The binder covers a patch of Lectin 4, from Veneridae, where a helix bearing aromatic and charged side chains lies beside several largely polar loops. The binder, a 69-residue miniprotein, meets this surface with its second and third helices.

Target: MRVIVLTSIFLGVWSCPNGWITHESSCYHFSHDIETWAGADYMCNKMGGKLLEIETAAENAVLTPIIDSMQRNYWIGLSDVQEEGVWLWMTSNTKLSTTKFSNWLPGEPNNANGNENCAAITHATNGKWNDWHCNGDAFYACEQDKETDAIVG

Starting binder: MEIEELFKKNPKYKERFEILQEYEKYEEKLEEEIKNFKSDDDYLKLRNLEKRVELLKKFKEEIEKLIKQ

All structures and outcomes here are computed predictions, untested by experiment. Each mutant is compared with the reference, the best design so far, initially the starting binder. Substitutions are always in the binder.

## Mutant 1

Q: On helix 2, Glu18 hydrogen-bonds to target Asn135, and Lys29 rests against target Tyr42. Does Glu18Tyr with Lys29Phe make a better binder?

A: No, it is predicted to be a worse one. No reliable pose emerges, so neither new aromatic ring can be singled out.

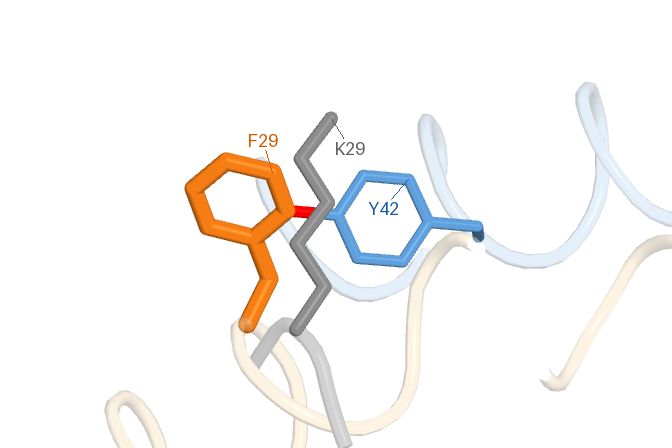
Lys29Phe beside target Tyr42, with the old side chain gray, the new one orange and target residues blue. The close-ups each come from a single predicted structure, whose polar contacts are dashed; the text follows the consensus of the predictions, so the two can differ.

## Mutant 2

Q: Glu15, on helix 2, hydrogen-bonds to target Asn117 and Cys134. Arg52, on helix 3, forms a salt bridge with target Asp41. Could Glu15Phe with Arg52Leu give a tighter hold?

A: No, the predicted hold is far looser. The binder's placement is uncertain, but neither hydrophobic replacement can supply those polar bonds.

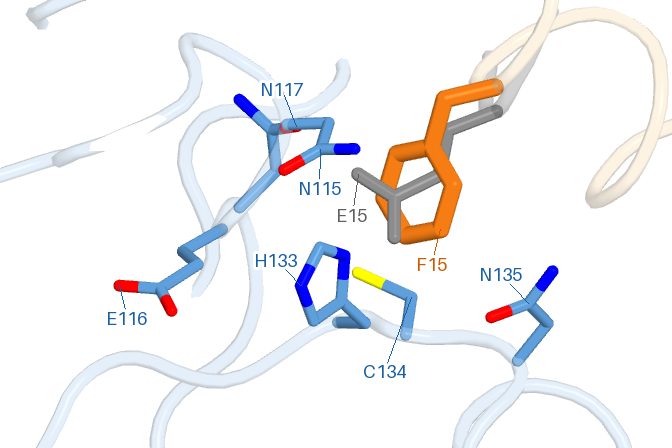
Glu15Phe among target Asn115, Asn117, His133 and Cys134.

## Mutant 3

Q: Tyr23, on helix 2, lies against target Trp37 and Ala38 and, like binder Arg52, bonds to target Asp41. Where does Tyr23Val with Arg52Met land relative to the reference?

A: Far below it in the predictions, with no dependable pose. Depriving the target's carboxylate of both partners is a plausible cause.

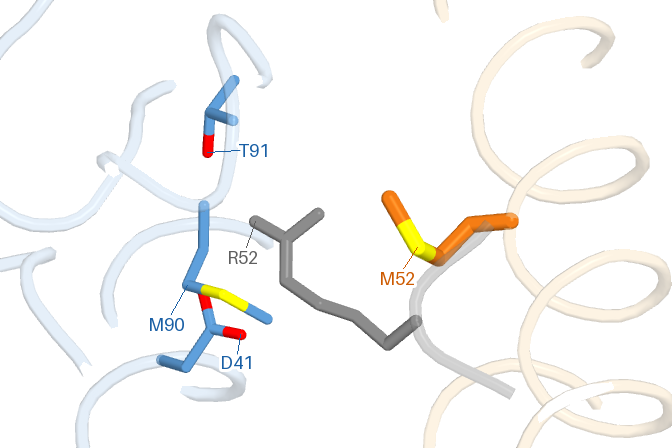
Arg52Met, laid onto the earlier design's pose, near target Asp41, Met90 and Thr91.

## Mutant 4

Q: The binder's own Asp41, on helix 3, makes no lasting target contact. Does Asp41Glu improve the binder?

A: Yes, it is predicted to, and this mutant becomes the reference. Glutamate keeps the charge and adds reach, but finds no steady partner either, so the contacts leave the gain unexplained.

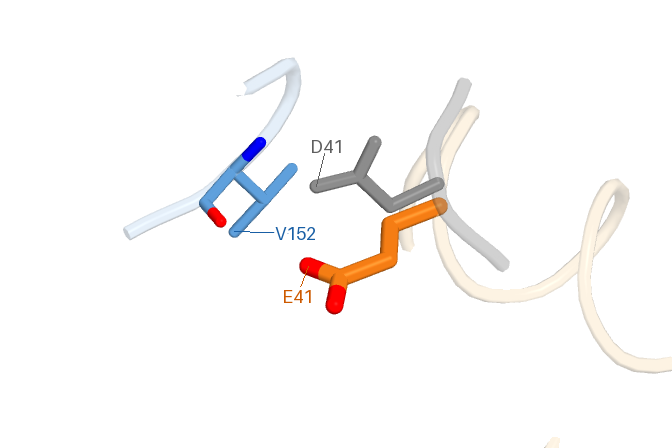
Binder Asp41Glu with target Val152.

## Mutant 5

Q: Glu15 sits against target Asn115 and His133 and hydrogen-bonds to target Asn117 and Cys134. Could Glu15Leu tighten the hold?

A: No, the modelled hold is much looser. Leucine still touches target Asn115 and Asn117, but the hydrogen bonds vanish. This site apparently needs a side chain that can bond to its backbone and amide groups.

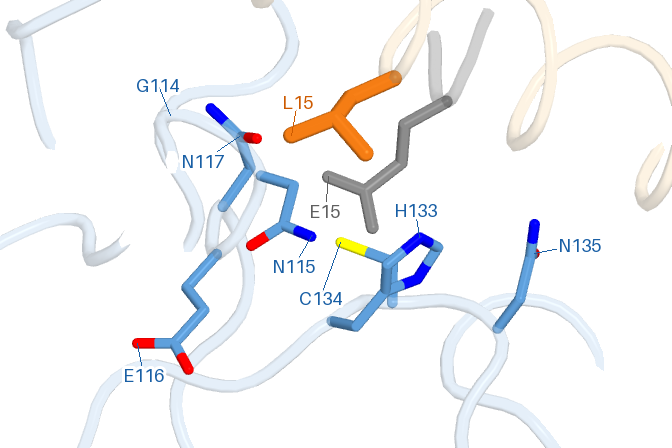
Glu15Leu facing target Asn115, Asn117, His133 and Cys134.

## Mutant 6

Q: Leu56, on helix 3, leans on target Val81. Where does Leu56His stand against the reference?

A: Far below it, as computed. Histidine keeps no steady target contact, and binder Glu15 loses a hydrogen bond to target Asn117. A polar ring probably suits the space beside valine poorly.

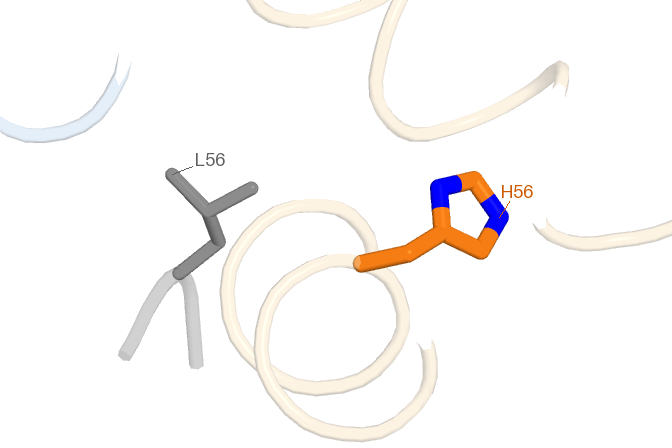
Leu56His, with the old binder laid onto the new pose and no target residue close enough to draw.

## Mutant 7

Q: Glu15 bonds to target Asn117 and Cys134, while Lys45, on helix 3, bonds to target Asn45 and the Lys46 backbone. Does Glu15Leu with Lys45Glu make a better binder?

A: No, the prediction is a far worse one. The pose shifts, Leu15 makes contact without hydrogen bonds, and Glu45 has no steady partner. Glu15Leu is already costly alone, so the share of Lys45Glu is unclear.

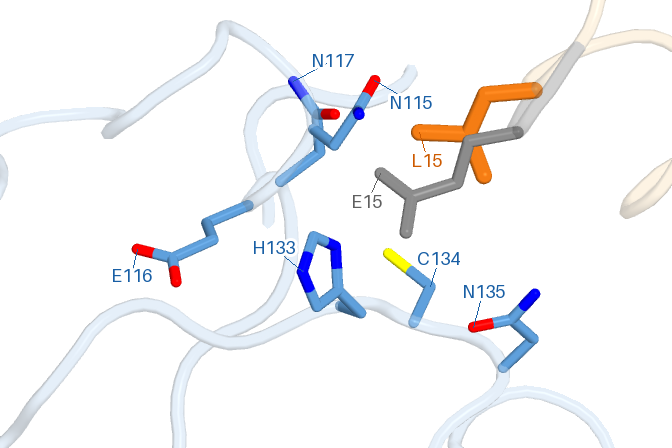
Glu15Leu near target Asn115, Asn117 and Cys134.

## Mutant 8

Q: Tyr26, on helix 2, covers Gly39 and Tyr42 of the target helix. Could Tyr26Lys strengthen the grip?

A: No, a much weaker grip is expected. Lysine reaches target Tyr42 but leaves Gly39, and binder Glu33 loses its salt bridge to target Lys46. A broad ring likely fills the space over glycine better than a slender, charged chain.

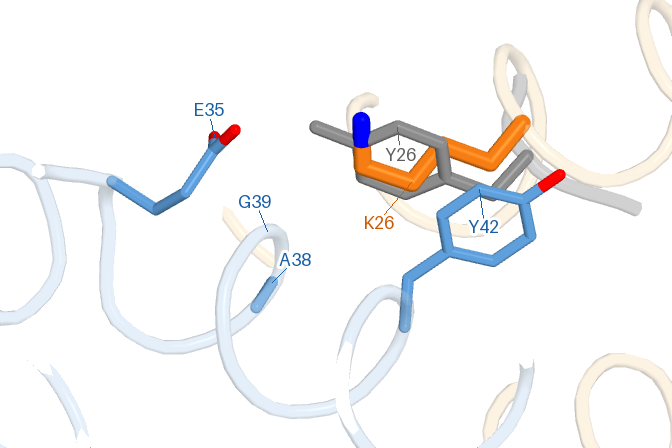
Tyr26Lys beside target Ala38, Gly39 and Tyr42.

## Mutant 9

Q: Glu22, on helix 2, hydrogen-bonds to target Thr36 and touches target Ala38. Tyr43, on helix 3, has no steady target partner. Where does Glu22Gln with Tyr43Leu land?

A: Above the reference in the predictions, and both substitutions carry forward. Gln22 keeps the old contacts and adds a hydrogen bond to target Asn135. An amide can donate as well as accept, which may explain the gain, though Leu43 could contribute without contacting the target.

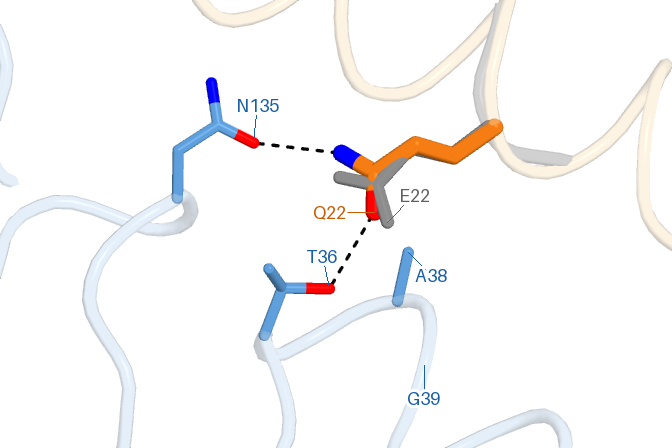
Glu22Gln with target Thr36, Ala38 and Asn135.

## Mutant 10

Q: Lys12, on helix 2, rests against target Glu84. Does Lys12Thr make a better binder?

A: No, a far worse one is predicted. Threonine finds no stable contact, the pose shifts, and binder Glu15 loses a bond to target Asn117. The short, branched side chain may be unable to steady this end of the helix on the target.

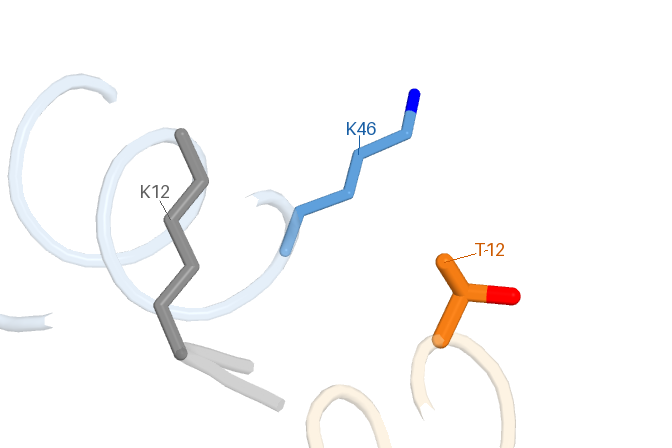
Lys12Thr, with the old binder laid onto the new pose and target Lys46 drawn.

## Mutant 11

Q: Ile19, on helix 2, nestles against target Val81 and Cys134, and Gln22 bonds to target Thr36 and Asn135. Could Ile19Leu with Gln22Ser give a tighter hold?

A: No, the computed hold is far looser. Leu19 keeps its neighbours and adds target Trp37, while Ser22 only grazes target Ala38. Serine seems too short to make glutamine's bonds, although leucine's different shape may also matter.

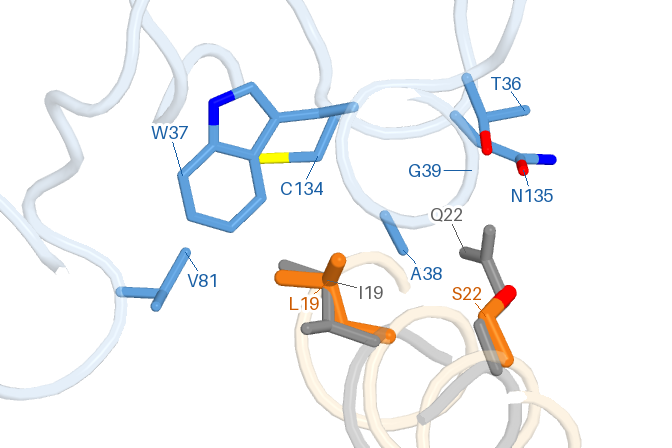
Ile19Leu and Gln22Ser with target Thr36, Trp37, Val81, Cys134 and Asn135.

## Mutant 12

Q: Leu49, on helix 3, presses against target Tyr42. Where does Leu49His land relative to the reference?

A: Far below it, as modelled. Histidine leaves that ring and merely brushes target Asn45, suggesting that nonpolar cover for the tyrosine matters.

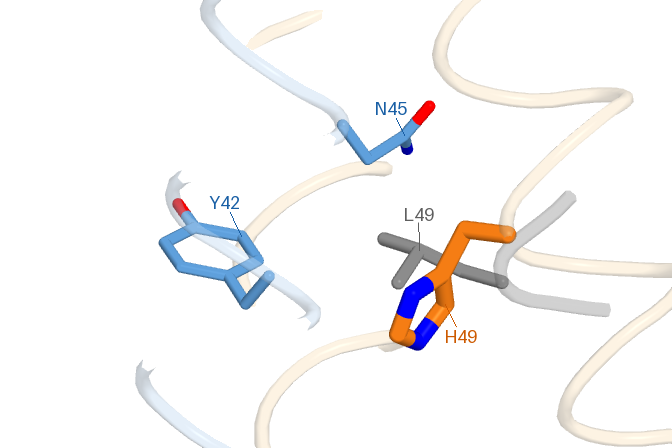
Leu49His beside target Tyr42 and Asn45.

## Mutant 13

Q: Glu15 now bonds to target Asn117, His133 and Cys134, and Lys45 to target Asn45 and Lys46. Does Glu15His with Lys45Glu improve the binder?

A: No, it is predicted to be much worse. In a shifted pose, His15 bonds to target Asn115 and Asn117, and Glu45 disengages. Histidine probably cannot reproduce the carboxylate's network, and glutamate's side chain cannot donate to a backbone carbonyl as lysine's can. Either loss could dominate.

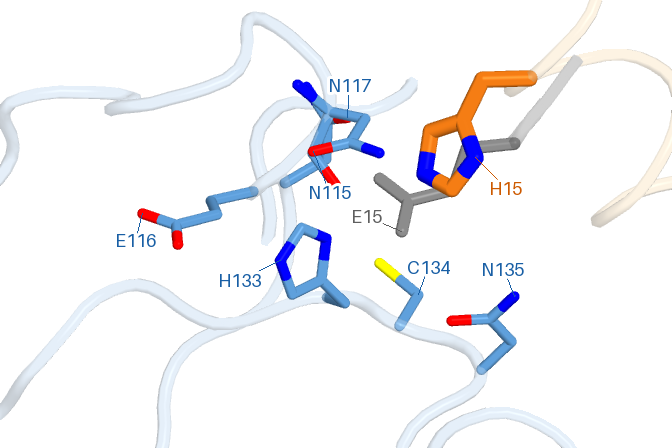
Glu15His among target Asn115, Asn117, His133 and Cys134.

## Mutant 14

Q: On helix 3, Asn48 hydrogen-bonds to target Asn45, and Leu56 now only skims target Val81. Could Asn48Tyr with Leu56Ala tighten the grip?

A: No, the expected grip is far looser. Tyr48 lies against target Asn45 and Thr91 without the hydrogen bond, and Ala56 makes no lasting contact. Both the lost bond and the lost nonpolar bulk may count.

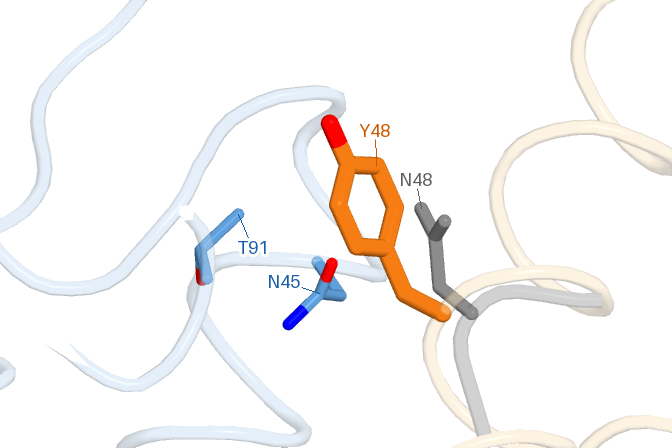
Asn48Tyr with target Asn45 and Thr91.

## Mutant 15

Q: Glu15 bonds around target Asn117, while Tyr23 spans target Trp37, Ala38 and Asp41. Where does Glu15Thr with Tyr23Asn land?

A: Far below the reference in the predictions, with no trustworthy pose. Both replacements are polar but shorter, and perhaps cannot reach the old partners.

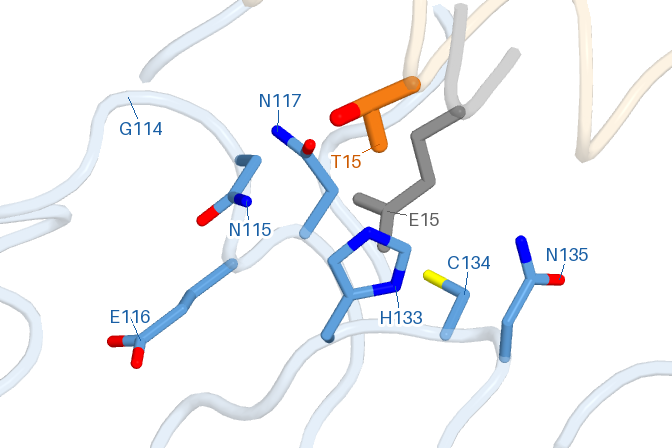
Glu15Thr near target Asn115, Asn117, His133 and Cys134.

## Mutant 16

Q: Lys12 touches target Glu84, and Leu44, on helix 3, has no steady target contact. Does Lys12Asn with Leu44Lys make a better binder?

A: Yes, a better one is predicted, and both substitutions join the reference. Asn12 hydrogen-bonds to target Glu84, Asn117 and the Gly114 backbone, and its own backbone also bonds to that glycine. Lys44 has no steady partner. The amide's new network is the likelier cause, though neither substitution is tested alone.

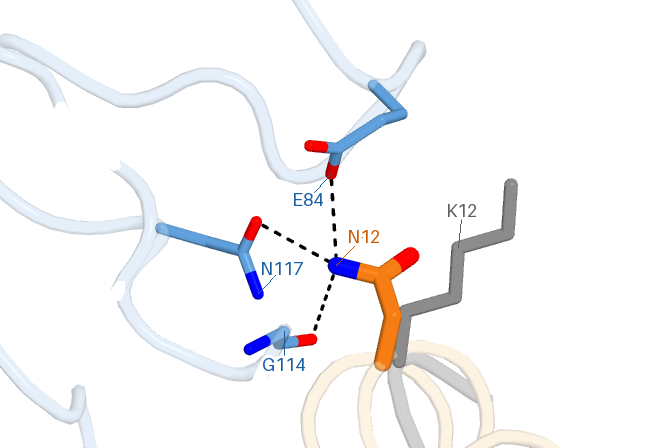
Lys12Asn with target Glu84, Gly114 and Asn117.

## Mutant 17

Q: Tyr26 lies across target Ala38, Gly39 and Tyr42. Could Tyr26Met give a tighter hold?

A: No, the modelled hold is looser. Methionine retains target Ala38 and Tyr42 but, like lysine earlier, misses Gly39. This again suggests that the ring's breadth is useful.

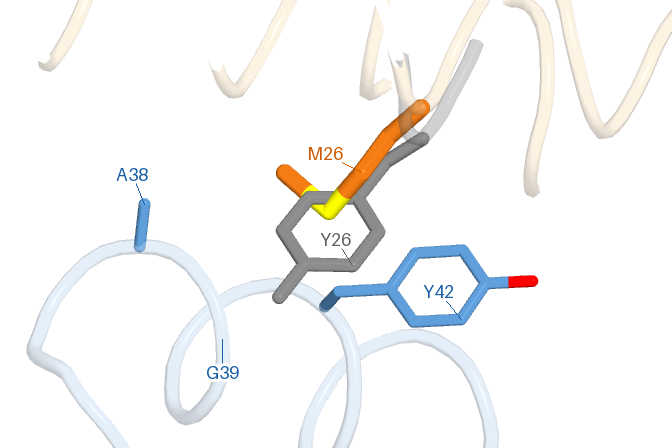
Tyr26Met beside target Ala38, Gly39 and Tyr42.

## Mutant 18

Q: Binder Glu41 just brushes target Gly48, and Leu49 rests on target Tyr42. Where does Glu41Gly with Leu49Glu stand against the reference?

A: Below it, as computed. Gly41 has no steady contact, and Glu49 trades the tyrosine for a hydrogen bond to target Asn45. That bond may not repay the lost packing, and glycine may also loosen helix 3.

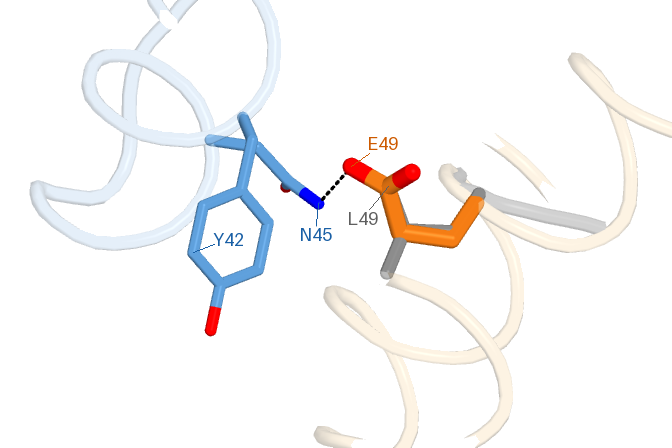
Leu49Glu with target Tyr42 and Asn45.

## Mutant 19

Q: Arg52 forms a salt bridge with target Asp41 and hydrogen-bonds to target Thr91 and the Met90 backbone. Does Arg52Phe improve the binder?

A: No, it is predicted to be far worse. Phenylalanine settles against target Trp37, Val81 and Met90, but this nonpolar contact apparently cannot replace arginine's charge pairing and hydrogen bonds.

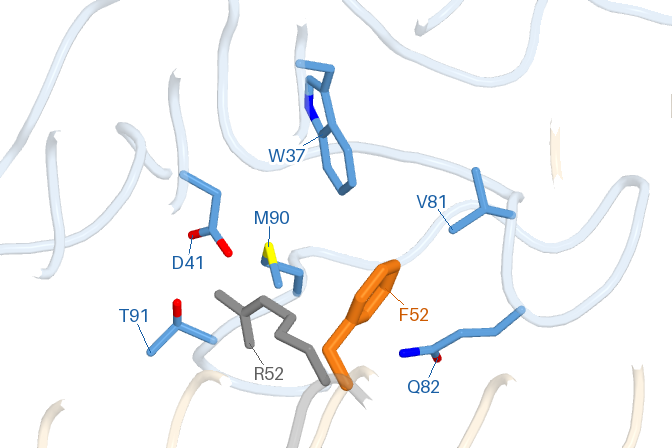
Arg52Phe among target Trp37, Asp41, Val81, Met90 and Thr91.

## What the target wants

The best design overall carries Lys12Asn, Glu22Gln, Asp41Glu, Tyr43Leu and Leu44Lys. It is predicted to be far better than the start, with a confidently modelled interface.

Final binder: MEIEELFKKNPNYKERFEILQQYEKYEEKLEEEIKNFKSDEDLKKLRNLEKRVELLKKFKEEIEKLIKQ

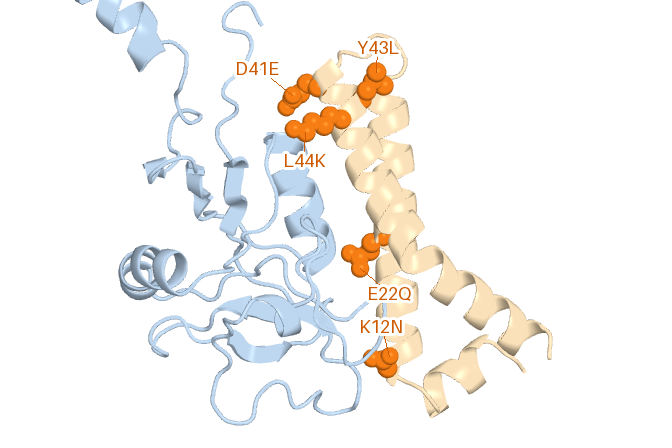
The final complex, with the target pale blue, the binder pale orange and side chains that differ from the start as orange spheres.

The predictions favor polar side chains with the reach and geometry to meet specific partners. The clearest cases are binder Glu15, at target Asn117 and Cys134, and binder Arg52, at target Asp41, Met90 and Thr91. Paired substitutions give less direct support for amides at binder positions 12, 22 and 48, tyrosine at 23 and lysine at 45. Glutamate is favored over aspartate at binder position 41, for no evident structural reason.

Around these bonds, the predictions favor nonpolar cover: binder Tyr26 over target Gly39 and Tyr42, binder Leu49 against the same tyrosine, and binder Leu56 near target Val81. They count against putting charged or polar replacements at these packing positions, shortening side chains until their bonds are out of reach, and exchanging the polar networks at positions 15 and 52 for hydrophobic bulk.